Q: The target is an RHS repeat domain-containing protein from Rosenbergiella epipactidis.

Target sequence: RYRSASNELNHFEYDAVGQLTTTRNGQGEVITREWDSRGRMIGLRNPNQQRYQFIWGADSQLIAQVGLDGVTTRHYYDAAGRARAQTFAHDH

Starting minibinder: GWDYELLHSPIHPARRADGTRVIYTLETYDAVNRDDPRDRRLEVRLVEVDERGRRTPLAGFSAPVPN

In silico complex, binder last:
């Protein structure tokens, strides 16, 4: 399905429940998204084929992001509900 | 409005197919709605940065923060 705001052609694909899985712009750049059964994003792929993963806790808080080379950002939540992040370098 | 704090922004150097040097960064913000502080979110944005520093947001999502 194609939509353009100003003469650009964009292509969108959706899964069976209507969640956006693919965006392709008029320049051929493709972004893909992966969703779990609860509708939360678990994967994102940029136009250069690099994939990012997202890990969710039982109450739907985002607890980690995993990037290239295993670099992982973990999110911690304090008693006031403020999110904090801590990056762990992947050990090679 | 929203108050944003950048929490994390790892940098991934890359090249487009035509050889153009770019950086991909996965920016994570703590966002608090000033008009409703109970409405707090983590915002994650995939951003492409070119050699001139021009930023192009490519994708993103928002997740509520537990209270």
């Amino acid at each position: 399905r194609y939509r353009s705001a100003s003469n650009e052609l964009n292509h969108f694909e959706y899964d069976a429940v209507g969640q956006l899985t693919t965006t392709r712009n008029g320049q051929g750049e493709v972004i893909t998204r992966e969703w779990d059964s609860r509708g939360r994003m678990i994967g994102l792929r940029n136009p250069n084929q690099q994939r990012y993963q997202f890990i969710w806790g039982a109450d739907s808080q985002l607890i980690a992001q995993v990037g290239l080379d295993g670099v992982t950002t973990r999110h911690y939540y304090d008693a006031a509900g403020r999110a904090r992040a801590q990056t762990f370098a992947h050990d090679h | 409005g929203w108050d944003y704090e950048l929490l994390h922004s790892p940098i991934h150097p890359a090249r487009r197919a035509d050889g153009t040097r770019v950086i991909y960064t996965l920016e994570t913000y703590d966002a608090v709605n000033r008009d409703d502080p109970r409405d707090r979110r983590l915002e994650v944005r995939l951003v492409e940065v070119d050699e001139r520093g021009r930023r192009t947001p490519l994708a993103g999502f928002s997740a509520p923060v537990p209270n």

A: All structures and shifts in binding here are computed, not measured.

Q: What does H12F/D30W do to the binder?

A: The design ranks far worse, and no reliable complex emerges. In the template, the best design so far, His12 on strand 1 rests against target Tyr52 and Leu68, while Asp30 on strand 2 only grazes target Arg82 and Ala83. Both become larger and less polar, and either could be responsible.

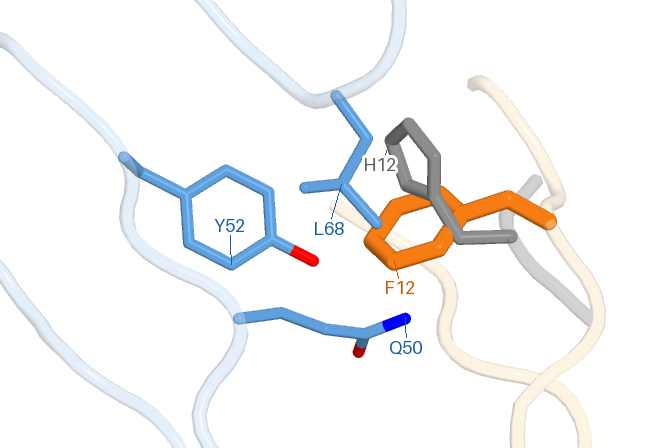
H12F laid onto the template's pose near target Gln50, Tyr52 and Leu68, with the old side chain gray, the new one orange and target residues blue. Here and below, any dashes link polar atoms that lie close in one sampled model; the text goes by what most predictions agree on, which may be fewer bonds.

Q: How about L26T/P66I?

A: Predicted affinity decreases sharply, with no dependable pose. Binder Leu26, on strand 2, lies against target Tyr52 and Phe54, and Pro66, in the terminal loop, meets target Gln61 and Tyr77. Threonine offers the aromatic rings less hydrophobic surface, and removing proline may loosen the tail.

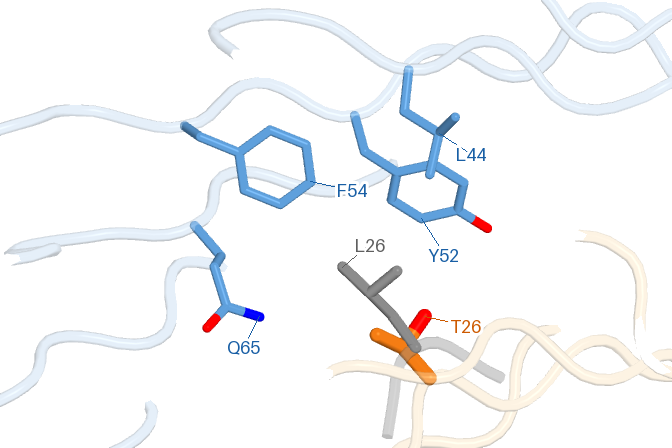
L26T laid onto the template's pose near target Tyr52 and Phe54.

Q: And Y24Q, on strand 2?

A: It ranks worse. Binder Tyr24 sits against target Asn46, and glutamine keeps that contact and adds a hydrogen bond. However, binder Leu46 loses target Asn46 and binder Leu58 loses target Pro47. Despite small gains along strand 1, the ring may organize this patch better than a flexible amide.

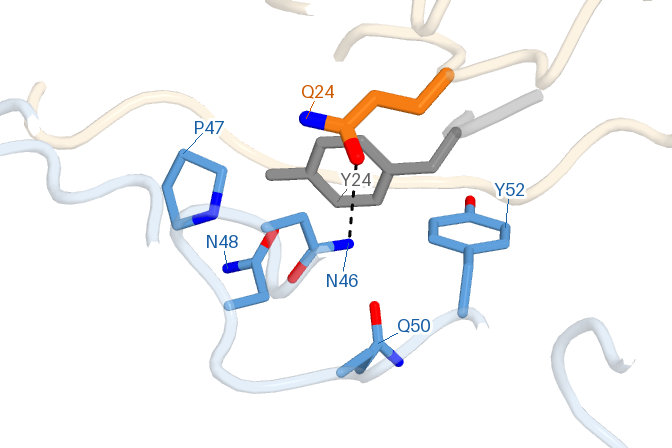
Y24Q beside target Asn46, Pro47 and Asn48.

Q: What happens with T28H/P66E?

A: The pair is predicted to be very damaging, leaving the binding mode uncertain. Binder Thr28, on strand 2, hydrogen-bonds to target Gln65, a fit that bulkier histidine may not reproduce. Glutamate puts a charge where binder Pro66 meets target Tyr77. Their effects cannot be separated.

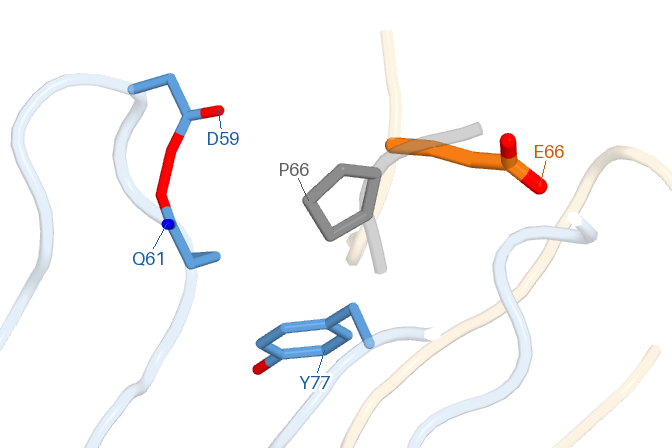
P66E laid onto the template's pose near target Asp59, Gln61 and Tyr77.

Q: How does Y24K/D30F fare?

A: Far worse in the ranking, and without a credible pose. Lysine replaces the binder ring next to target Asn46 with a flexible, charged chain, while phenylalanine replaces the acid near target Arg82 and Ala83. Losing Tyr24 is already costly in Y24Q, but this pair isolates neither change.

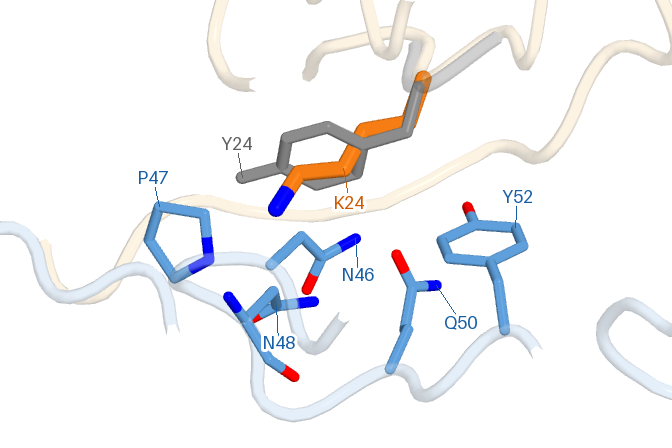
Y24K laid onto the template's pose near target Asn46, Pro47 and Asn48.

Q: What about P10E/P57V?

A: Predicted affinity increases, and this design becomes the template. Neither binder proline has a lasting target contact. Glu10, on strand 1, now touches target Val71, while Val57, on strand 4, still makes none. Binder Leu7 gains target Ala83, and binder Leu42 loses target Tyr77. Proline lacks the backbone NH used in strand pairing, so either replacement might steady the sheet.

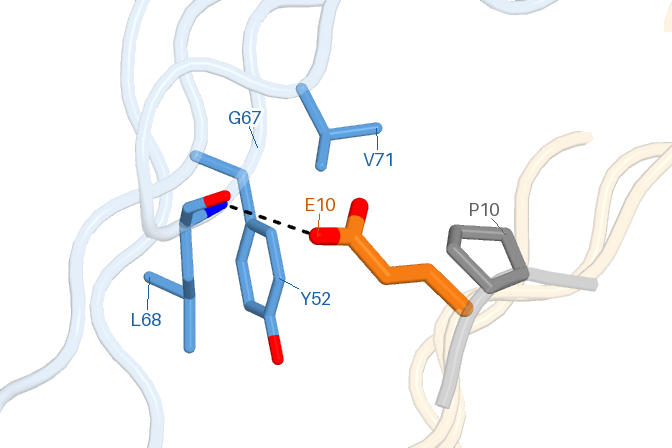
P10E near target Gly67, Leu68 and Val71.

Q: What does L42Y do on strand 3?

A: It ranks much worse, and the binder has no trustworthy placement. Binder Leu42 nestles against target Leu62 and His75. That space probably suits a compact hydrophobic group and cannot take a long ring with a hydroxyl.

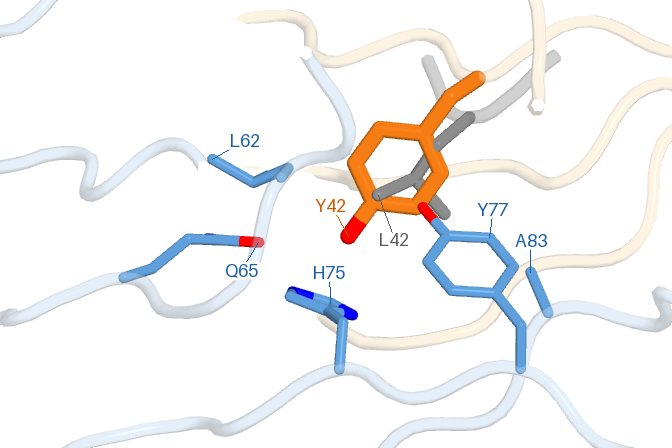
L42Y among target Leu62, His75 and Tyr77.

Q: And E10R/F61Q?

A: Predicted affinity decreases. Binder Arg10 keeps target Val71 and adds a salt bridge to target Asp69. On strand 4, binder Phe61 covers target Met41, Phe54, Trp56 and Leu62. Glutamine hydrogen-bonds to the Met41 backbone but gives up Phe54 and Leu62. The lost hydrophobic packing plausibly outweighs the polar gains.

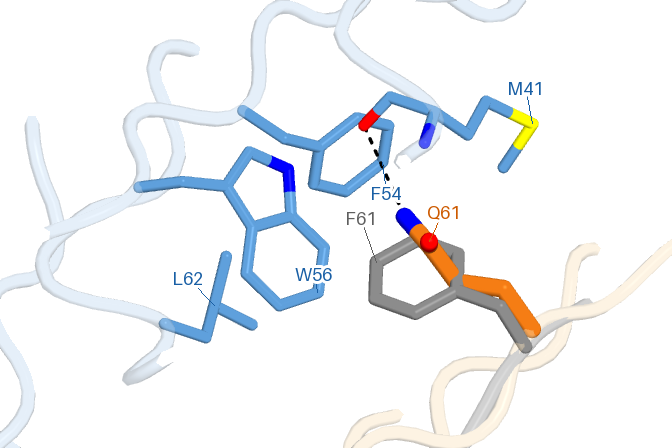
F61Q near target Met41, Phe54, Trp56 and Leu62.

Q: What comes of L7V/L46V?

A: The ranking is far worse. On strand 1, binder residue 7 shifts from target Ala83 and Arg84 to Arg84 and Ala85. On strand 3, binder Val46 keeps target Leu44 and Tyr52 but no longer reaches Asn46. Shorter side chains may fill these sites poorly, though such modest shifts hardly explain so large a drop.

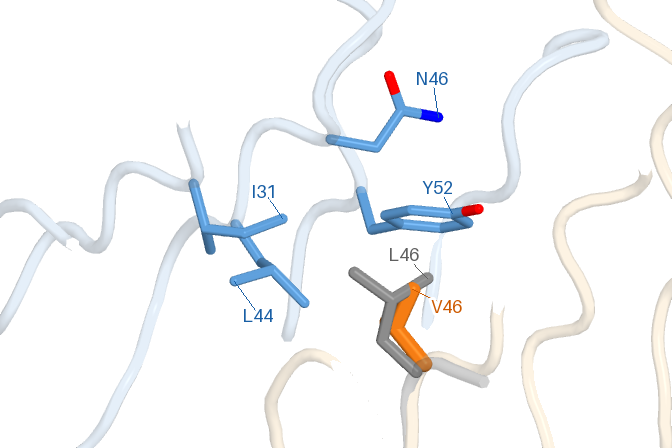
L46V near target Leu44, Asn46 and Tyr52.

Q: How does F61E do alone?

A: It is predicted to be severely damaging, and no convincing complex forms. The binder ring lying on target Met41, Phe54, Trp56 and Leu62 becomes a carboxylate. Burying a charge against that nonpolar patch would mean shedding water with little in return.

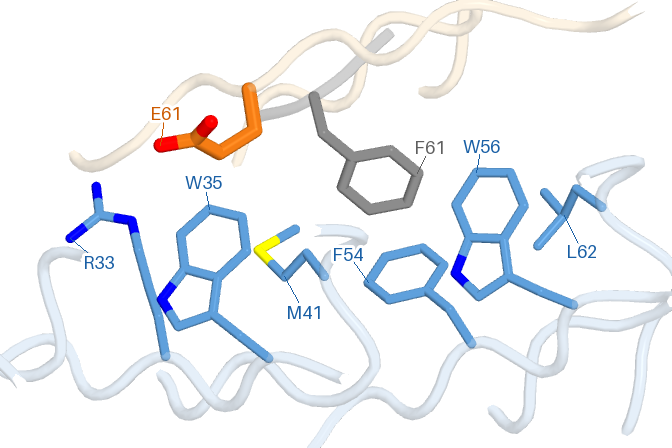
F61E near target Met41, Phe54, Trp56 and Leu62.

Q: What about A14K, on strand 1?

A: This design ranks worse. Binder Ala14 touches target Asn48, and lysine does the same without finding a new partner. The contacts leave the decline unexplained, though confining a long, charged chain may carry a cost.

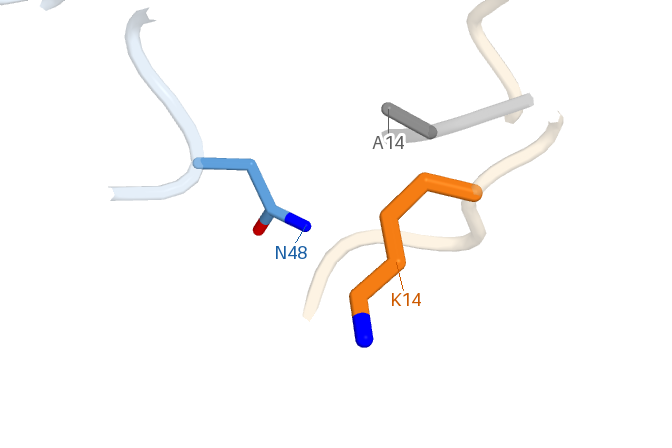
A14K beside target Asn48.

Q: And H12V/V44T?

A: Predicted affinity decreases steeply, and the pose becomes unreliable. In this template, binder His12 hydrogen-bonds to target Tyr52 and also touches Leu68. Valine cannot make that bond. On strand 3, threonine keeps the shape of binder Val44 but brings a hydroxyl toward target Phe54. Either change could matter.

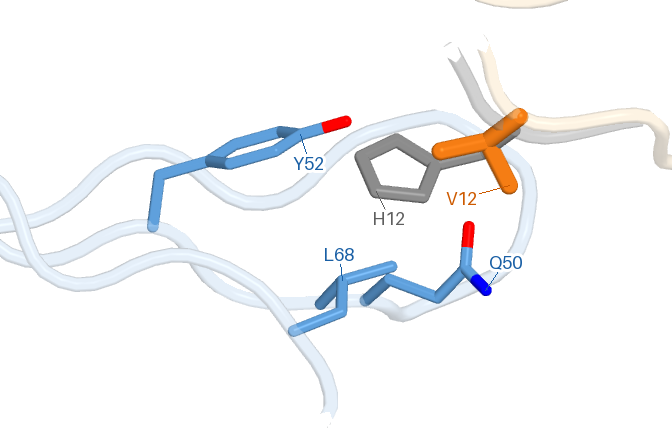
H12V laid onto the template's pose near target Tyr52 and Leu68.

Q: What is the result of E43R/F61P?

A: It ranks far worse, with no well-defined complex. Binder Glu43, on strand 3, has no regular target partner. Proline removes the binder's Phe61 ring from the patch around target Phe54 and Trp56 and may distort strand 4. That makes F61P the likelier cause, although the charge reversal could contribute.

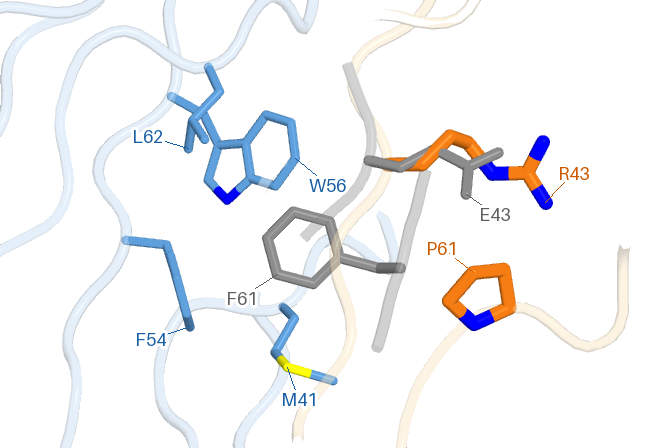
F61P and E43R laid onto the template's pose, with target Met41, Phe54, Trp56 and Leu62.

Q: How does H12T/E48K turn out?

A: The pair is predicted to be advantageous and is carried into the template. Binder Glu48, on strand 3, sits close to the like-charged target Glu29. Lysine forms a salt bridge there and a hydrogen bond to target Gln27. Binder Thr12 keeps target Leu68 but loses Tyr52, and binder Phe61 slips off target Leu62. Turning repulsion into attraction is a plausible source of the gain, but neither change is seen alone.

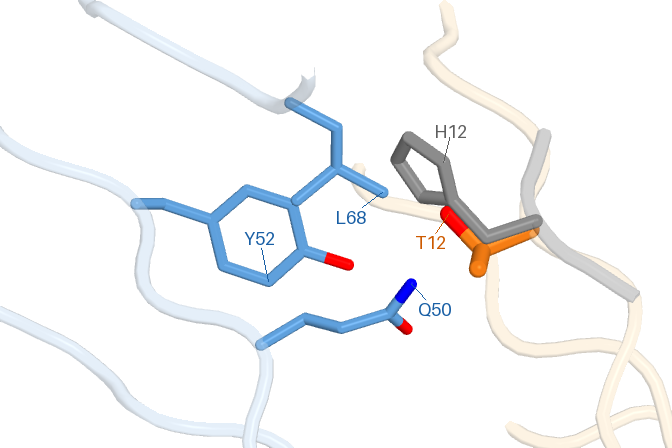
H12T near target Tyr52 and Leu68.

Q: What about L7F/P66F?

A: The design ranks worse. Binder Phe7 extends beyond target Ala83 to His75, Arg84 and Ala85, but binder Thr28 and Leu42 both lose His75, suggesting that the ring displaces them. Binder Phe66 leaves target Gln61 and Tyr77 for Asp59 and Ser60, polar partners less suited to it.

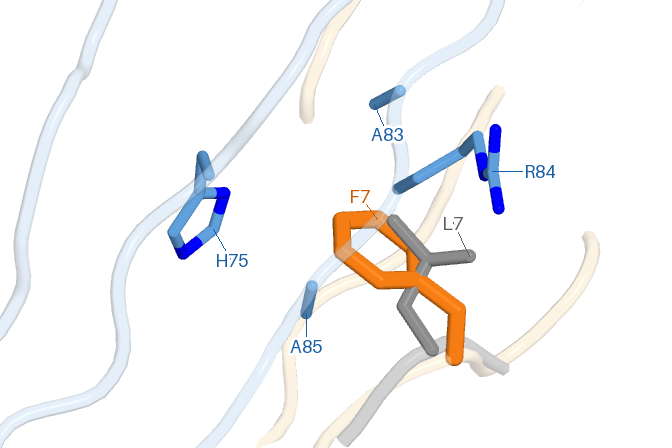
L7F beside target His75, Ala83, Arg84 and Ala85.

Q: And T25Y, on strand 2?

A: Predicted affinity decreases greatly. Neither side chain at binder position 25 holds a target contact. Binder Phe61 regains target Leu62 and binder Glu10 loses target Gly67, which does little to explain the result. An effect on the binder's own fold is possible.

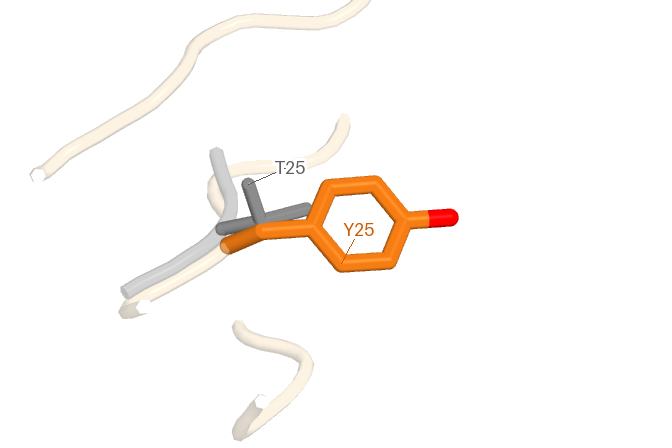
T25Y, with no target residue close enough to be drawn.

Q: What does L26I/L58P do?

A: It is predicted to be highly damaging. Binder Ile26 keeps target Tyr52 but loses Phe54. On strand 4, binder Pro58 keeps target Ile31 and gains a backbone hydrogen bond to Arg33, but lets go of Pro47. Binder Ala14 also loses target Asn48. Altered branching and a constrained backbone may both spoil the fit.

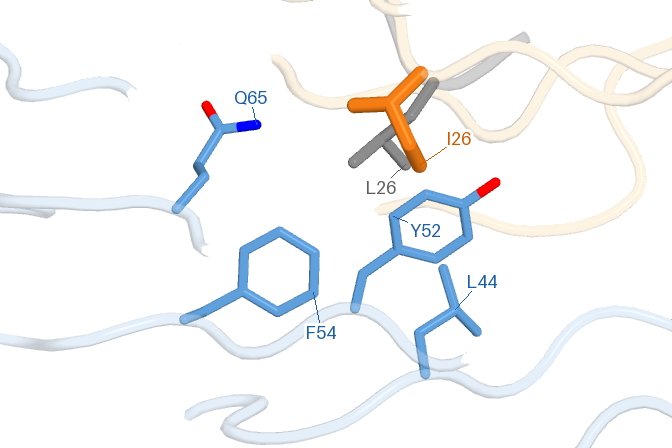
L26I near target Tyr52 and Phe54.

Q: How does L26E compare with the template?

A: It ranks worse. Binder Glu26 stays against target Tyr52 and hydrogen-bonds to Gln65, but loses Phe54, as isoleucine does. Binder Leu42 picks up target Tyr77 and Ala83, yet that does not compensate. Leucine's nonpolar reach across both rings appears more valuable.

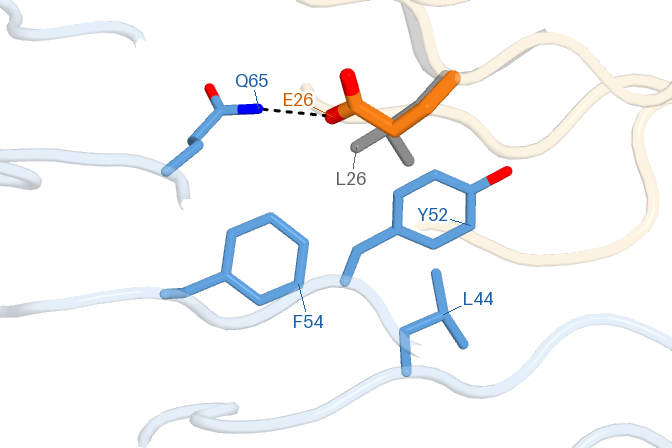
L26E near target Tyr52, Phe54 and Gln65.

Q: And D30F alone?

A: Predicted affinity increases, making this the new template. Where binder Asp30 only skims target Arg82 and Ala83, phenylalanine settles against both, probably helped by the broad surface an arginine offers a ring. Binder Arg40 trades contact with target Arg82 for hydrogen bonds to the Ala80 and Gly81 backbone, and binder Leu42 gains target Tyr77. This points toward Y24K as the problem in Y24K/D30F, although the templates differ.

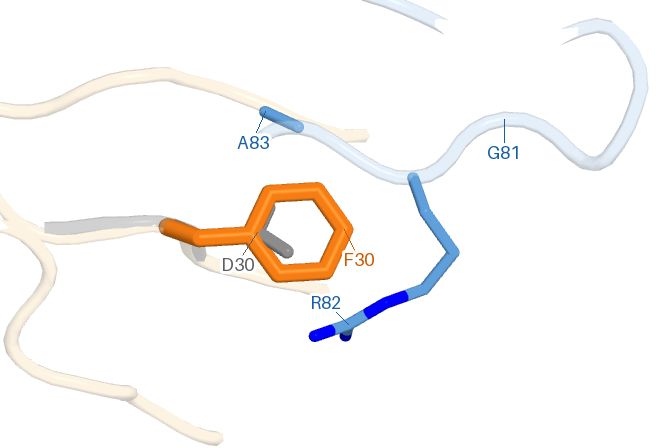
D30F beside target Gly81, Arg82 and Ala83.

Q: Which design is best overall?

A: The one combining P10E/P57V, H12T/E48K and D30F. It ranks far better than the start, and its interface is predicted with confidence.

Final sequence: GWDYELLHSEITPARRADGTRVIYTLETYFAVNRDDPRDRRLEVRLVKVDERGRRTVLAGFSAPVPN

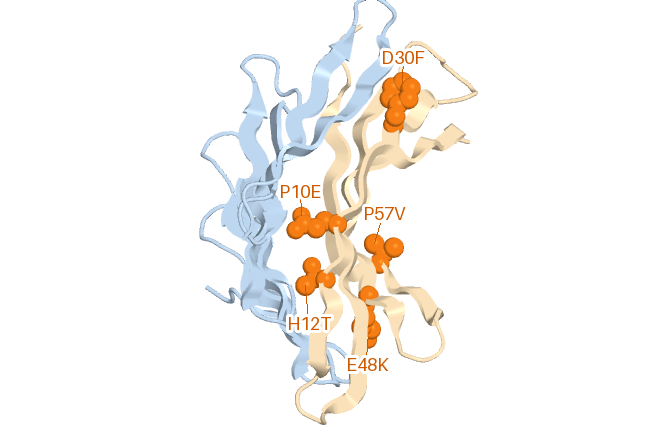
The whole final complex, with the target pale blue, the binder pale orange and side chains that differ from the start as orange spheres.

Q: What does this target want from a binder?

A: The predictions favor a hydrophobic face laid across the target's strands. Binder position 61 suits an aromatic ring over target Met41, Phe54, Trp56 and Leu62. Leucine suits binder position 26, spanning target Tyr52 and Phe54, and position 42, against target Leu62, His75 and Tyr77. Binder Val44, Leu46 and Leu58 extend this face, though they are only changed in pairs.

Around it, the predictions favor binder Tyr24 by target Asn46, a small residue like Ala14 by target Asn48, and Phe30 on target Arg82 and Ala83. The best design also matches polar partners: binder Lys48 and Arg16 with target Glu29, binder Glu5 with target Arg82, and binder Thr28 with target Gln65.

They disfavor charge at binder positions 26 and 61, and tyrosine at 42 or 25. Proline within strands looks unhelpful and Pro66 in the tail looks worth keeping, both on the evidence of paired changes. Above all, they disfavor giving up good hydrophobic packing for an extra hydrogen bond.